Biochemist: The target is the periplasmic divalent cation tolerance protein CutA from Gammaproteobacteria: MTMPDSPTTARTDCLLVITTVDDRTLADDLAQELVEQRLAACVHILGAGRSVYRWQEEVEDAEEHTLLIKTSAPSYDSLQDWLAQRHPYETPELIALPITQGLPDYLDWIRQCTR

The starting antibody Fv, numbered sequentially along each chain, is: VH: QVQLTESGPGLVAPSQSLSITCTVSGFSEFSGEYHWVRQPPGKGLEWLVVILYNGNPAYNSALKSRLSISKDNSKSQVFLKMNSLQTDDTAMYYCARLLSSSYWGQGTTLTVSS VL: DIELTQSPATLSVTPGDSVSLSCRASQSVEFIVHWYQQKSHESPRLLIKYVENLESGIPSRFSGSGSGTDFTLSINSVETEDFGMYFCQQDFSWPVTFGGGTKLEIK

This is the structural model for those sequences.
Amino acid sequence: MTMPDSPTTARTDCLLVITTVDDRTLADDLAQELVEQRLAACVHILGAGRSVYRWQEEVEDAEEHTLLIKTSAPSYDSLQDWLAQRHPYETPELIALPITQGLPDYLDWIRQCTR
Amino acid sequence: QVQLTESGPGLVAPSQSLSITCTVSGFSEFSGEYHWVRQPPGKGLEWLVVILYNGNPAYNSALKSRLSISKDNSKSQVFLKMNSLQTDDTAMYYCARLLSSSYWGQGTTLTVSS
Amino acid sequence: DIELTQSPATLSVTPGDSVSLSCRASQSVEFIVHWYQQKSHESPRLLIKYVENLESGIPSRFSGSGSGTDFTLSINSVETEDFGMYFCQQDFSWPVTFGGGTKLEIK
């Protein structure tokens, strides 16, 4: 038996993008703007959490808000560029995880709401 | 309620420098992107500069040699400086916060005249 | 710089007329165009973001359309409070630019 054909890009072209900011008002503004300009279908903001990380040879911590951004692969480059320009950090946390499976109607909704 | 209030010198002689301040109130914390836009009497809007949340500016290329922008987060203030004023710099100067929502100040008039 | 050209420069109408205002960009700005209204001695007021998204509190008689280089602001059944200046703006790329404006005035 051969391996199955490649999955359709339509079923796996959705992404969960994760970024963090240290300002709740900025988190709210970014979330609203991302949805309005169709760079994201939705943004879920998690309440403030504690980040612990190494910076310039020291272990530091910060209070941060996490943005969980659902988008499509065609929108990702524009999303990354737009966020990176506005992000408060020189090296922002901004990563994308593939959505490998999901409810088909929900994945279709993400595609319809984005560029 | 959110308010942006510009304050500046009003009248300035040619070749001098402009300093104007935008004071922001009505937010629980000072945040966002702030723009300066000017409007000469009876004319359209000319974008000058933005300061982003991270403090990075982007300038109108035609004017960038004469402009600087900065902010003081502790005072919720944004500052515009423009050097080498000429009479054609006479305009209404607005500050605006445009990320997500649109807030404009009432503007402050600058007249450049001897 | 991306130049925005608005036409007509002046549009004279009677209240109740429907009108369309044009904004043309010198190169594609995709859908990153906004519309402002400015009345005499007032600050600009945002009407529409991203071509078609009506701002809160703006009457539904305002609408927008277009993409790429050609954009339109439409006012269905103009009211007396609608007279004034209208500007389009792009922020697709720096520098931010505004159109020269269209004056909507009573015939």

Where does it sit?

Structural biologist: Mainly against two helical stretches, T25 to Q37 and W82 to R86, flanked by D22, D23, R38, H87, P88 and R115. Antibody residues carry VH or VL; the rest are the target's. These structures and outcomes are model predictions, so experiments could disagree.

Biochemist: VH E33 forms a salt bridge with R86, and VH R97 with D29. What about VH E33W+R97K?

Structural biologist: It is predicted to diminish binding sharply, and no reliable pose emerges. Tryptophan lacks the charge and lysine has less reach, but either swap could be responsible.

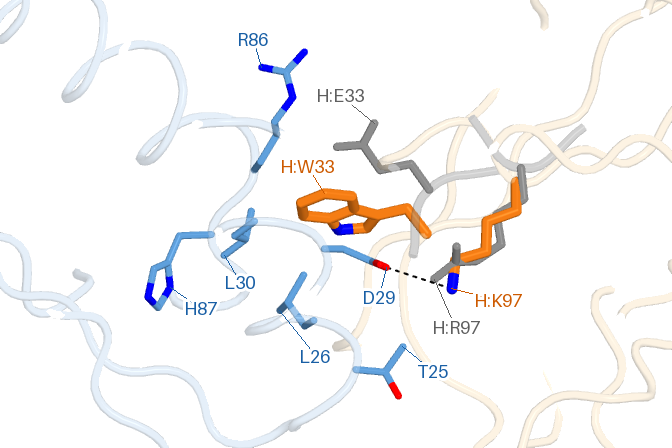
VH E33W+R97K near target D29 and R86, with old side chains gray, new ones orange and target residues blue. In every panel, a dashed line is a polar contact in that particular model; only those that persist from model to model count as bonds in the text.

Biochemist: And VH S100G + VL V51A? The serine touches D29 and Q32, its backbone hydrogen-bonding to E33; the valine has no stable contact.

Structural biologist: That ranks higher and becomes the current lead. Glycine keeps the backbone bond, the alanine stays off the target, and VL E52 gains a salt bridge with R38. Glycine may ease crowding, though the swaps aren't separated.

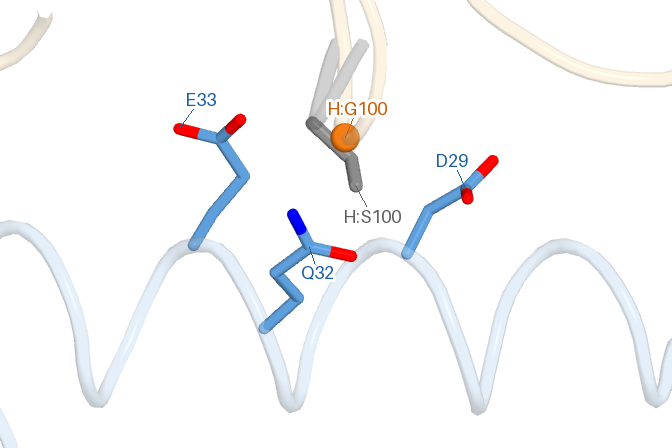
VH S100G beside target D29, Q32 and E33.

Biochemist: VL E30 pairs with R115. How does VL E30Q fare?

Structural biologist: It is expected to be a weaker binder. Glutamine hydrogen-bonds to S78 instead, apparently a poor trade for the charge pair.

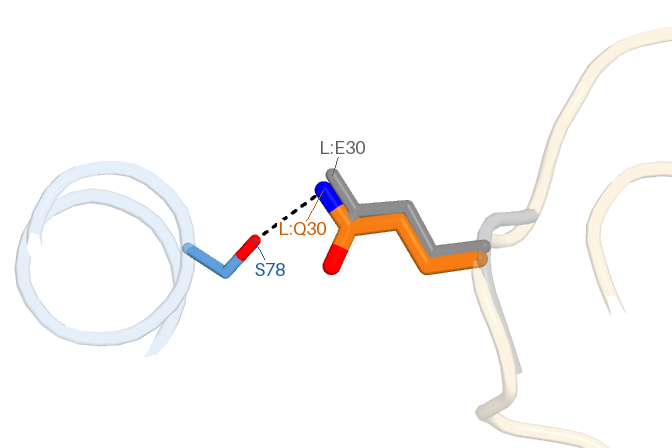
VL E30Q near target S78, with the old binder overlaid on the new pose.

Biochemist: What about VL F31S+Y50T? The phenylalanine rests against Q37, R38 and R115; the tyrosine covers E33, E36 and Q37, hydrogen-bonding to E33.

Structural biologist: The pair is predicted to be harmful. Serine holds no contact, threonine reaches only Q37, and the VH E33 bridge to R86 disappears. Small side chains probably cannot cover what the rings did.

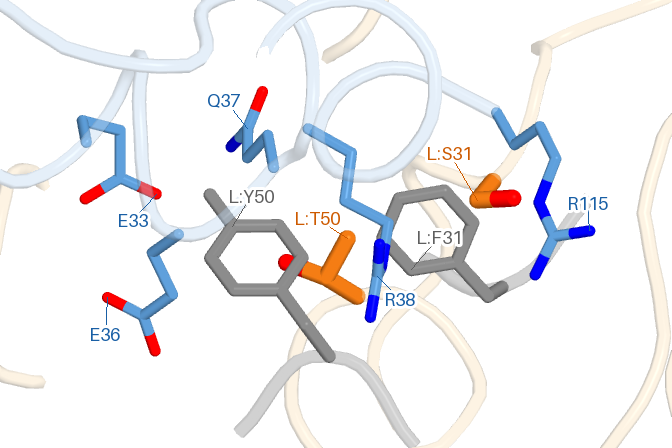
VL F31S+Y50T facing target E33, E36, Q37, R38 and R115.

Biochemist: VH L99, in CDR-H3, nestles among D29, E33 and W82. What does VH L99K do?

Structural biologist: It ranks far lower, with no dependable pose. Despite the nearby acids, this spot probably favors a branched, nonpolar side chain over a partly buried charge.

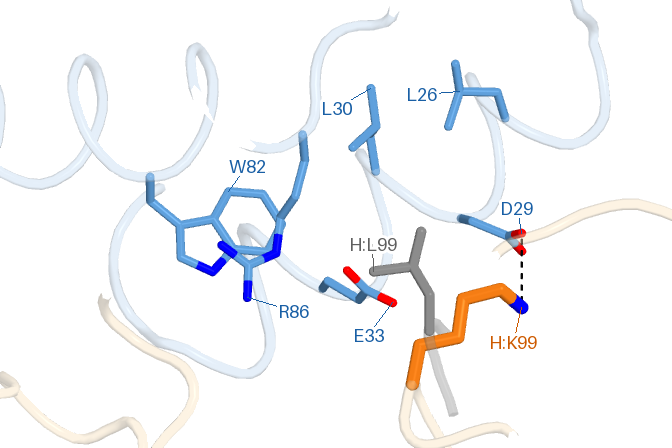
VH L99K among target L26, D29, L30, E33, W82 and R86.

Biochemist: VL V96, in CDR-L3, makes no lasting contact. And VL V96Y?

Structural biologist: That is predicted to boost binding and joins the current lead. Tyrosine hydrogen-bonds to R86, plausibly spanning a gap that valine cannot.

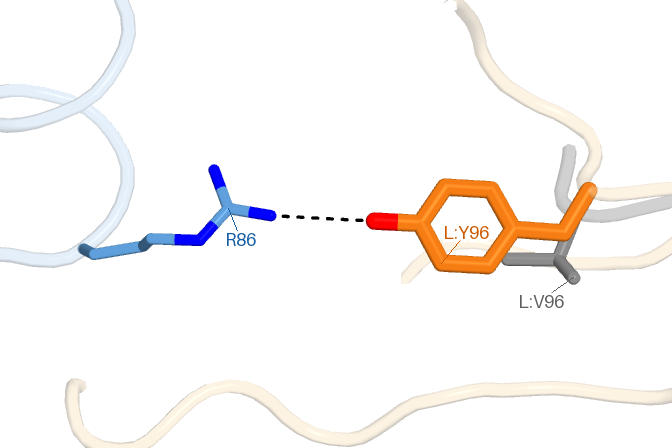
VL V96Y beside target R86.

Biochemist: How about VH S31N+G100N? The serine grazes D23, T25 and L26, and the glycine's backbone bonds to E33.

Structural biologist: This variant is expected to be a much weaker binder. The asparagines add hydrogen bonds to D23 and D29, respectively, but CDR-H2 loses contacts with P88 and the Q85 backbone. Added bulk may displace the antibody, though neither swap is isolated.

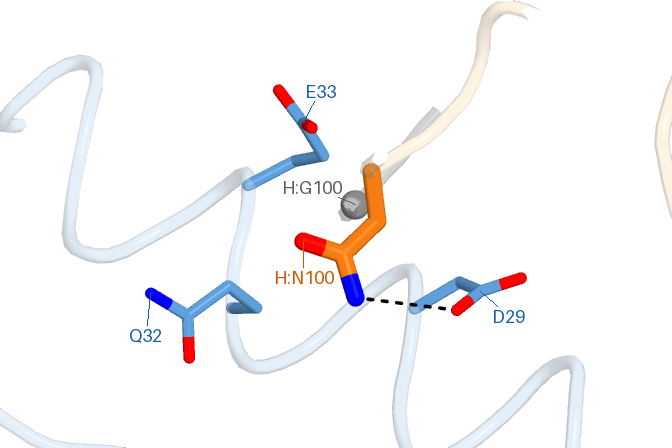
VH G100N against target D29, Q32 and E33.

Biochemist: What if VL Y50A alone removes the ring lying over E33, E36 and Q37?

Structural biologist: It ranks lower. Alanine touches only Q37, as threonine did, suggesting that the tyrosine's broad surface and bond to E33 matter in their own right.

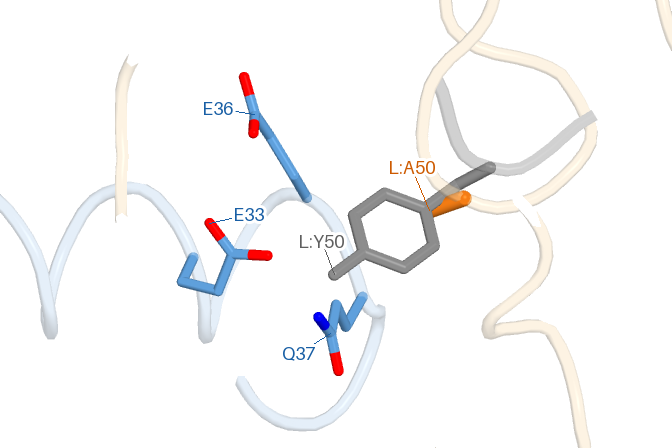
VL Y50A opposite target E33, E36 and Q37.

Biochemist: And VH L99P, at the leucine between D29, E33 and W82?

Structural biologist: It is predicted to be very harmful. Proline only brushes E33, and VL K49 loses its salt bridge there. Proline likely leaves the space unfilled and may distort the loop.

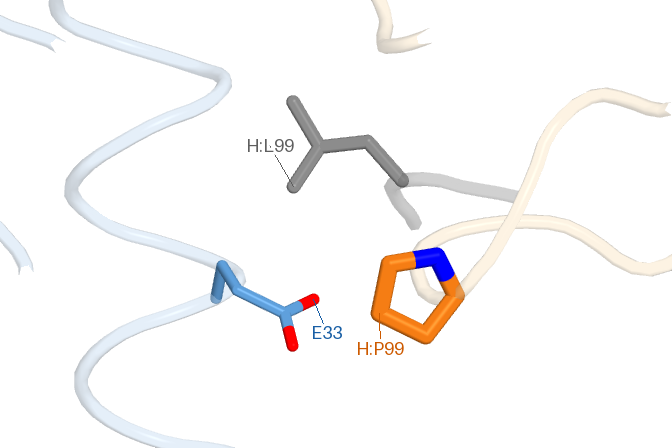
VH L99P near target E33, with the old binder overlaid on the new pose.

Biochemist: VH E29 lies close to D23, another negative charge. What happens with VH E29M?

Structural biologist: The swap is predicted to diminish binding. Methionine finds no steady partner, and VL Y50 loses its packing against E33. The local contacts don't explain this, since the like-charge pairing is gone.

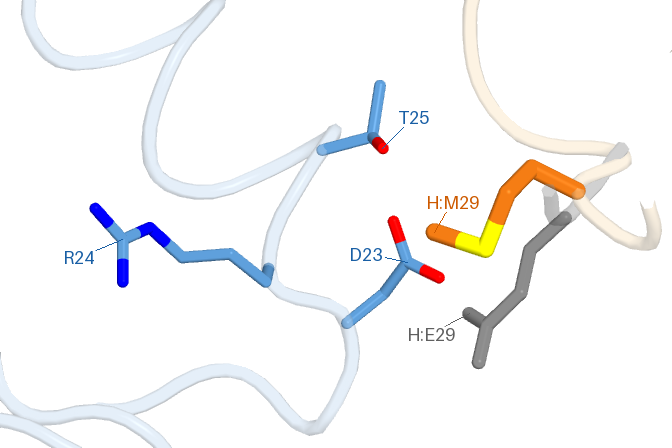
VH E29M near target D23, R24 and T25.

Biochemist: VH F27 leans on T25. What about VH F27W?

Structural biologist: That ranks lower. Tryptophan still meets T25, but VH N54 loses its bond to the Q85 backbone and VL F31 leaves R38. The larger ring may nudge the whole pose.

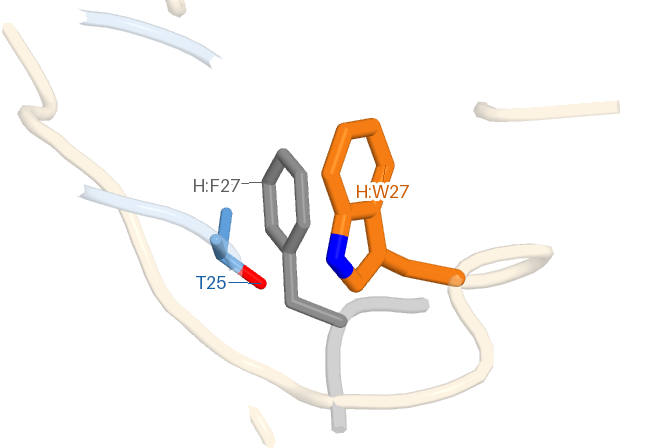
VH F27W against target T25.

Biochemist: VH N54 hydrogen-bonds to the backbones of Q85 and H87, and VL E52 pairs with R38. How does VH N54D + VL E52Y do?

Structural biologist: A far weaker binder is expected. Aspartate merely skims P88, and tyrosine makes no stable contact. Aspartate cannot donate hydrogen bonds to backbone carbonyls, which may matter, but the lost salt bridge could contribute too.

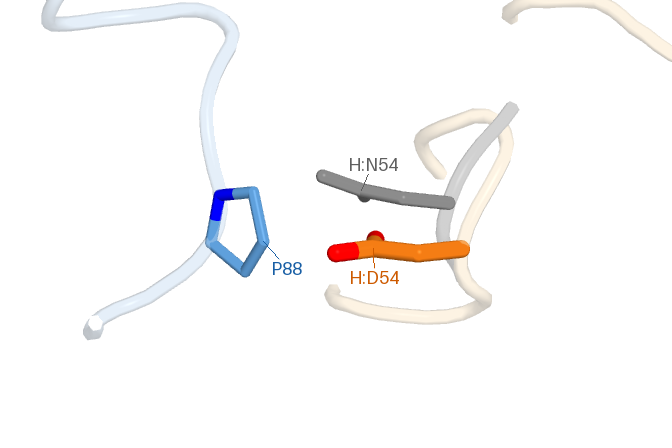
VH N54D near target P88, with the old binder overlaid on the new pose.

Biochemist: VL N53, in CDR-L2, bonds to the E36 backbone. And VL N53L?

Structural biologist: It is predicted to be helpful and enters the current lead. Leucine lies against E36, perhaps exploiting the glutamate's nonpolar stem. VL E55 also moves clear of E36's like charge, although the VL E52 bridge to R38 lapses.

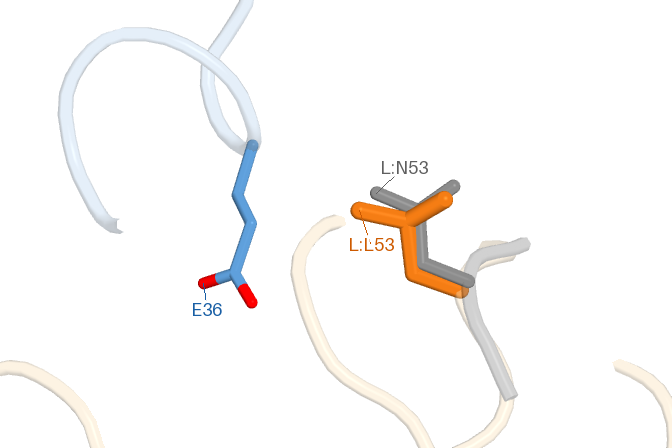
VL N53L against target E36.

Biochemist: What about VH L99V, a smaller hydrophobe where leucine meets D29, E33 and W82?

Structural biologist: It ranks lower, though the drop is milder than with lysine or proline. Valine keeps D29 and E33 but misses W82, so length seems to matter alongside nonpolar character.

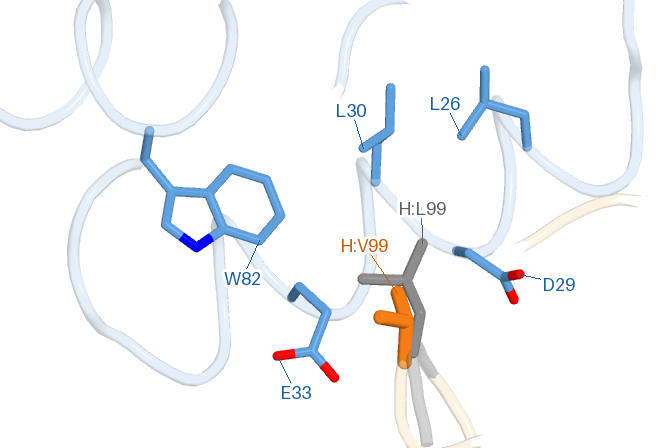
VH L99V among target L26, D29, L30, E33 and W82.

Biochemist: VH P57 has no stable contact, and VL I32 just brushes Q37 and R115. What does VH P57T + VL I32A give?

Structural biologist: It is expected to be a stronger binder and becomes the current lead. Neither new residue holds a contact. VH N56 gains a bond to the Q85 backbone and VL E52 regains R38, while the VL E30 bridge to R115 is among the losses. The benefit looks indirect, perhaps from loops resettling, and can't be assigned to either swap.

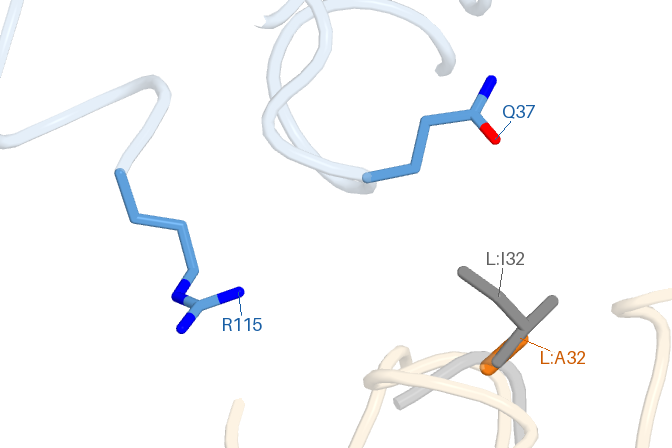
VL I32A near target Q37 and R115.

Biochemist: VH S101 has no steady partner. And VH S101E?

Structural biologist: It is predicted to be harmless but no improvement, so the current lead stands. Glutamate only grazes Q32, probably too peripheral to matter.

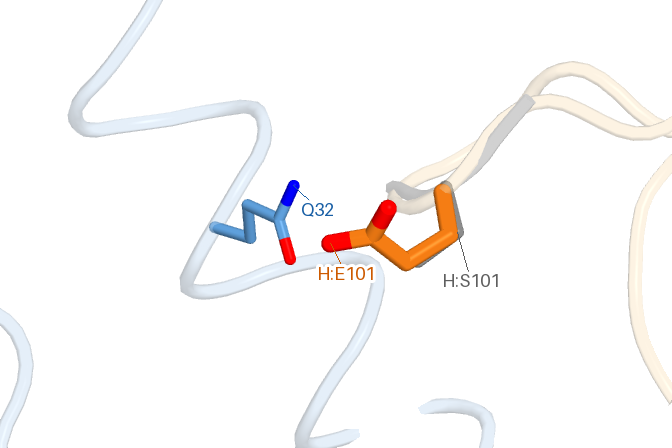
VH S101E near target Q32.

Biochemist: VL F31 now rests on R38, and VL L53 on E36. How about VL F31N+L53N?

Structural biologist: It ranks about level and isn't kept. The asparagines bond to the backbones of Q37 and E36, respectively. Since leucine was favored earlier at VL 53, the other swap may compensate, but the pair can't establish that.

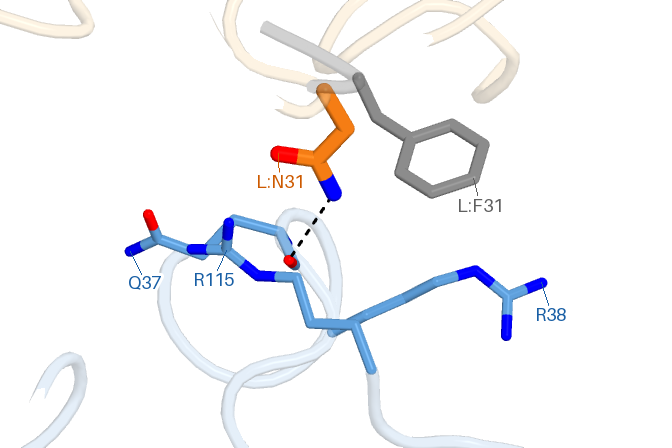
VL F31N near target Q37, R38 and R115.

Biochemist: Which design comes out best overall?

Structural biologist: The one carrying VH P57T+S100G and VL I32A+V51A+N53L+V96Y. It ranks far higher than the start, with a confidently predicted interface: VH: QVQLTESGPGLVAPSQSLSITCTVSGFSEFSGEYHWVRQPPGKGLEWLVVILYNGNTAYNSALKSRLSISKDNSKSQVFLKMNSLQTDDTAMYYCARLLGSSYWGQGTTLTVSS VL: DIELTQSPATLSVTPGDSVSLSCRASQSVEFAVHWYQQKSHESPRLLIKYAELLESGIPSRFSGSGSGTDFTLSINSVETEDFGMYFCQQDFSWPYTFGGGTKLEIK

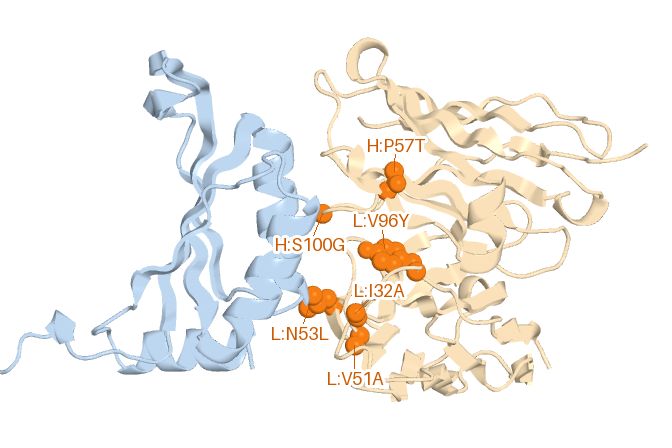
The whole final complex, with the target pale blue, the binder pale orange and side chains that differ from the start as orange spheres.

Biochemist: So what does this target want from a binder?

Structural biologist: The predictions favor leucine at VH 99, reaching W82, and tyrosine at VL 50, covering E33, E36 and Q37. Around them sit complementary charges: VH E33 with R86, VH R97 with D29, VL K49 with E36 and VL E52 with R38. In CDR-H2, VH Y53 bonds to D22, while asparagines at VH 54 and 56 engage the backbone around Q85. These charges and CDR-H2 contacts were never changed singly, so their individual weight is uncertain.

Single swaps support leucine at VL 53 and tyrosine at VL 96, although that tyrosine's bond to R86 isn't evident in the final model. Glycine at VH 100 appears suitable, on evidence from paired swaps.

The predictions disfavor charging, shortening or kinking VH 99, shrinking VL 50 and enlarging VH 27. Neutralizing VH E29 or VL E30 also looks costly, even though neither forms a salt bridge in the final model. Extra hydrogen bonds alone don't ensure stronger predicted binding, particularly when established contacts are lost elsewhere.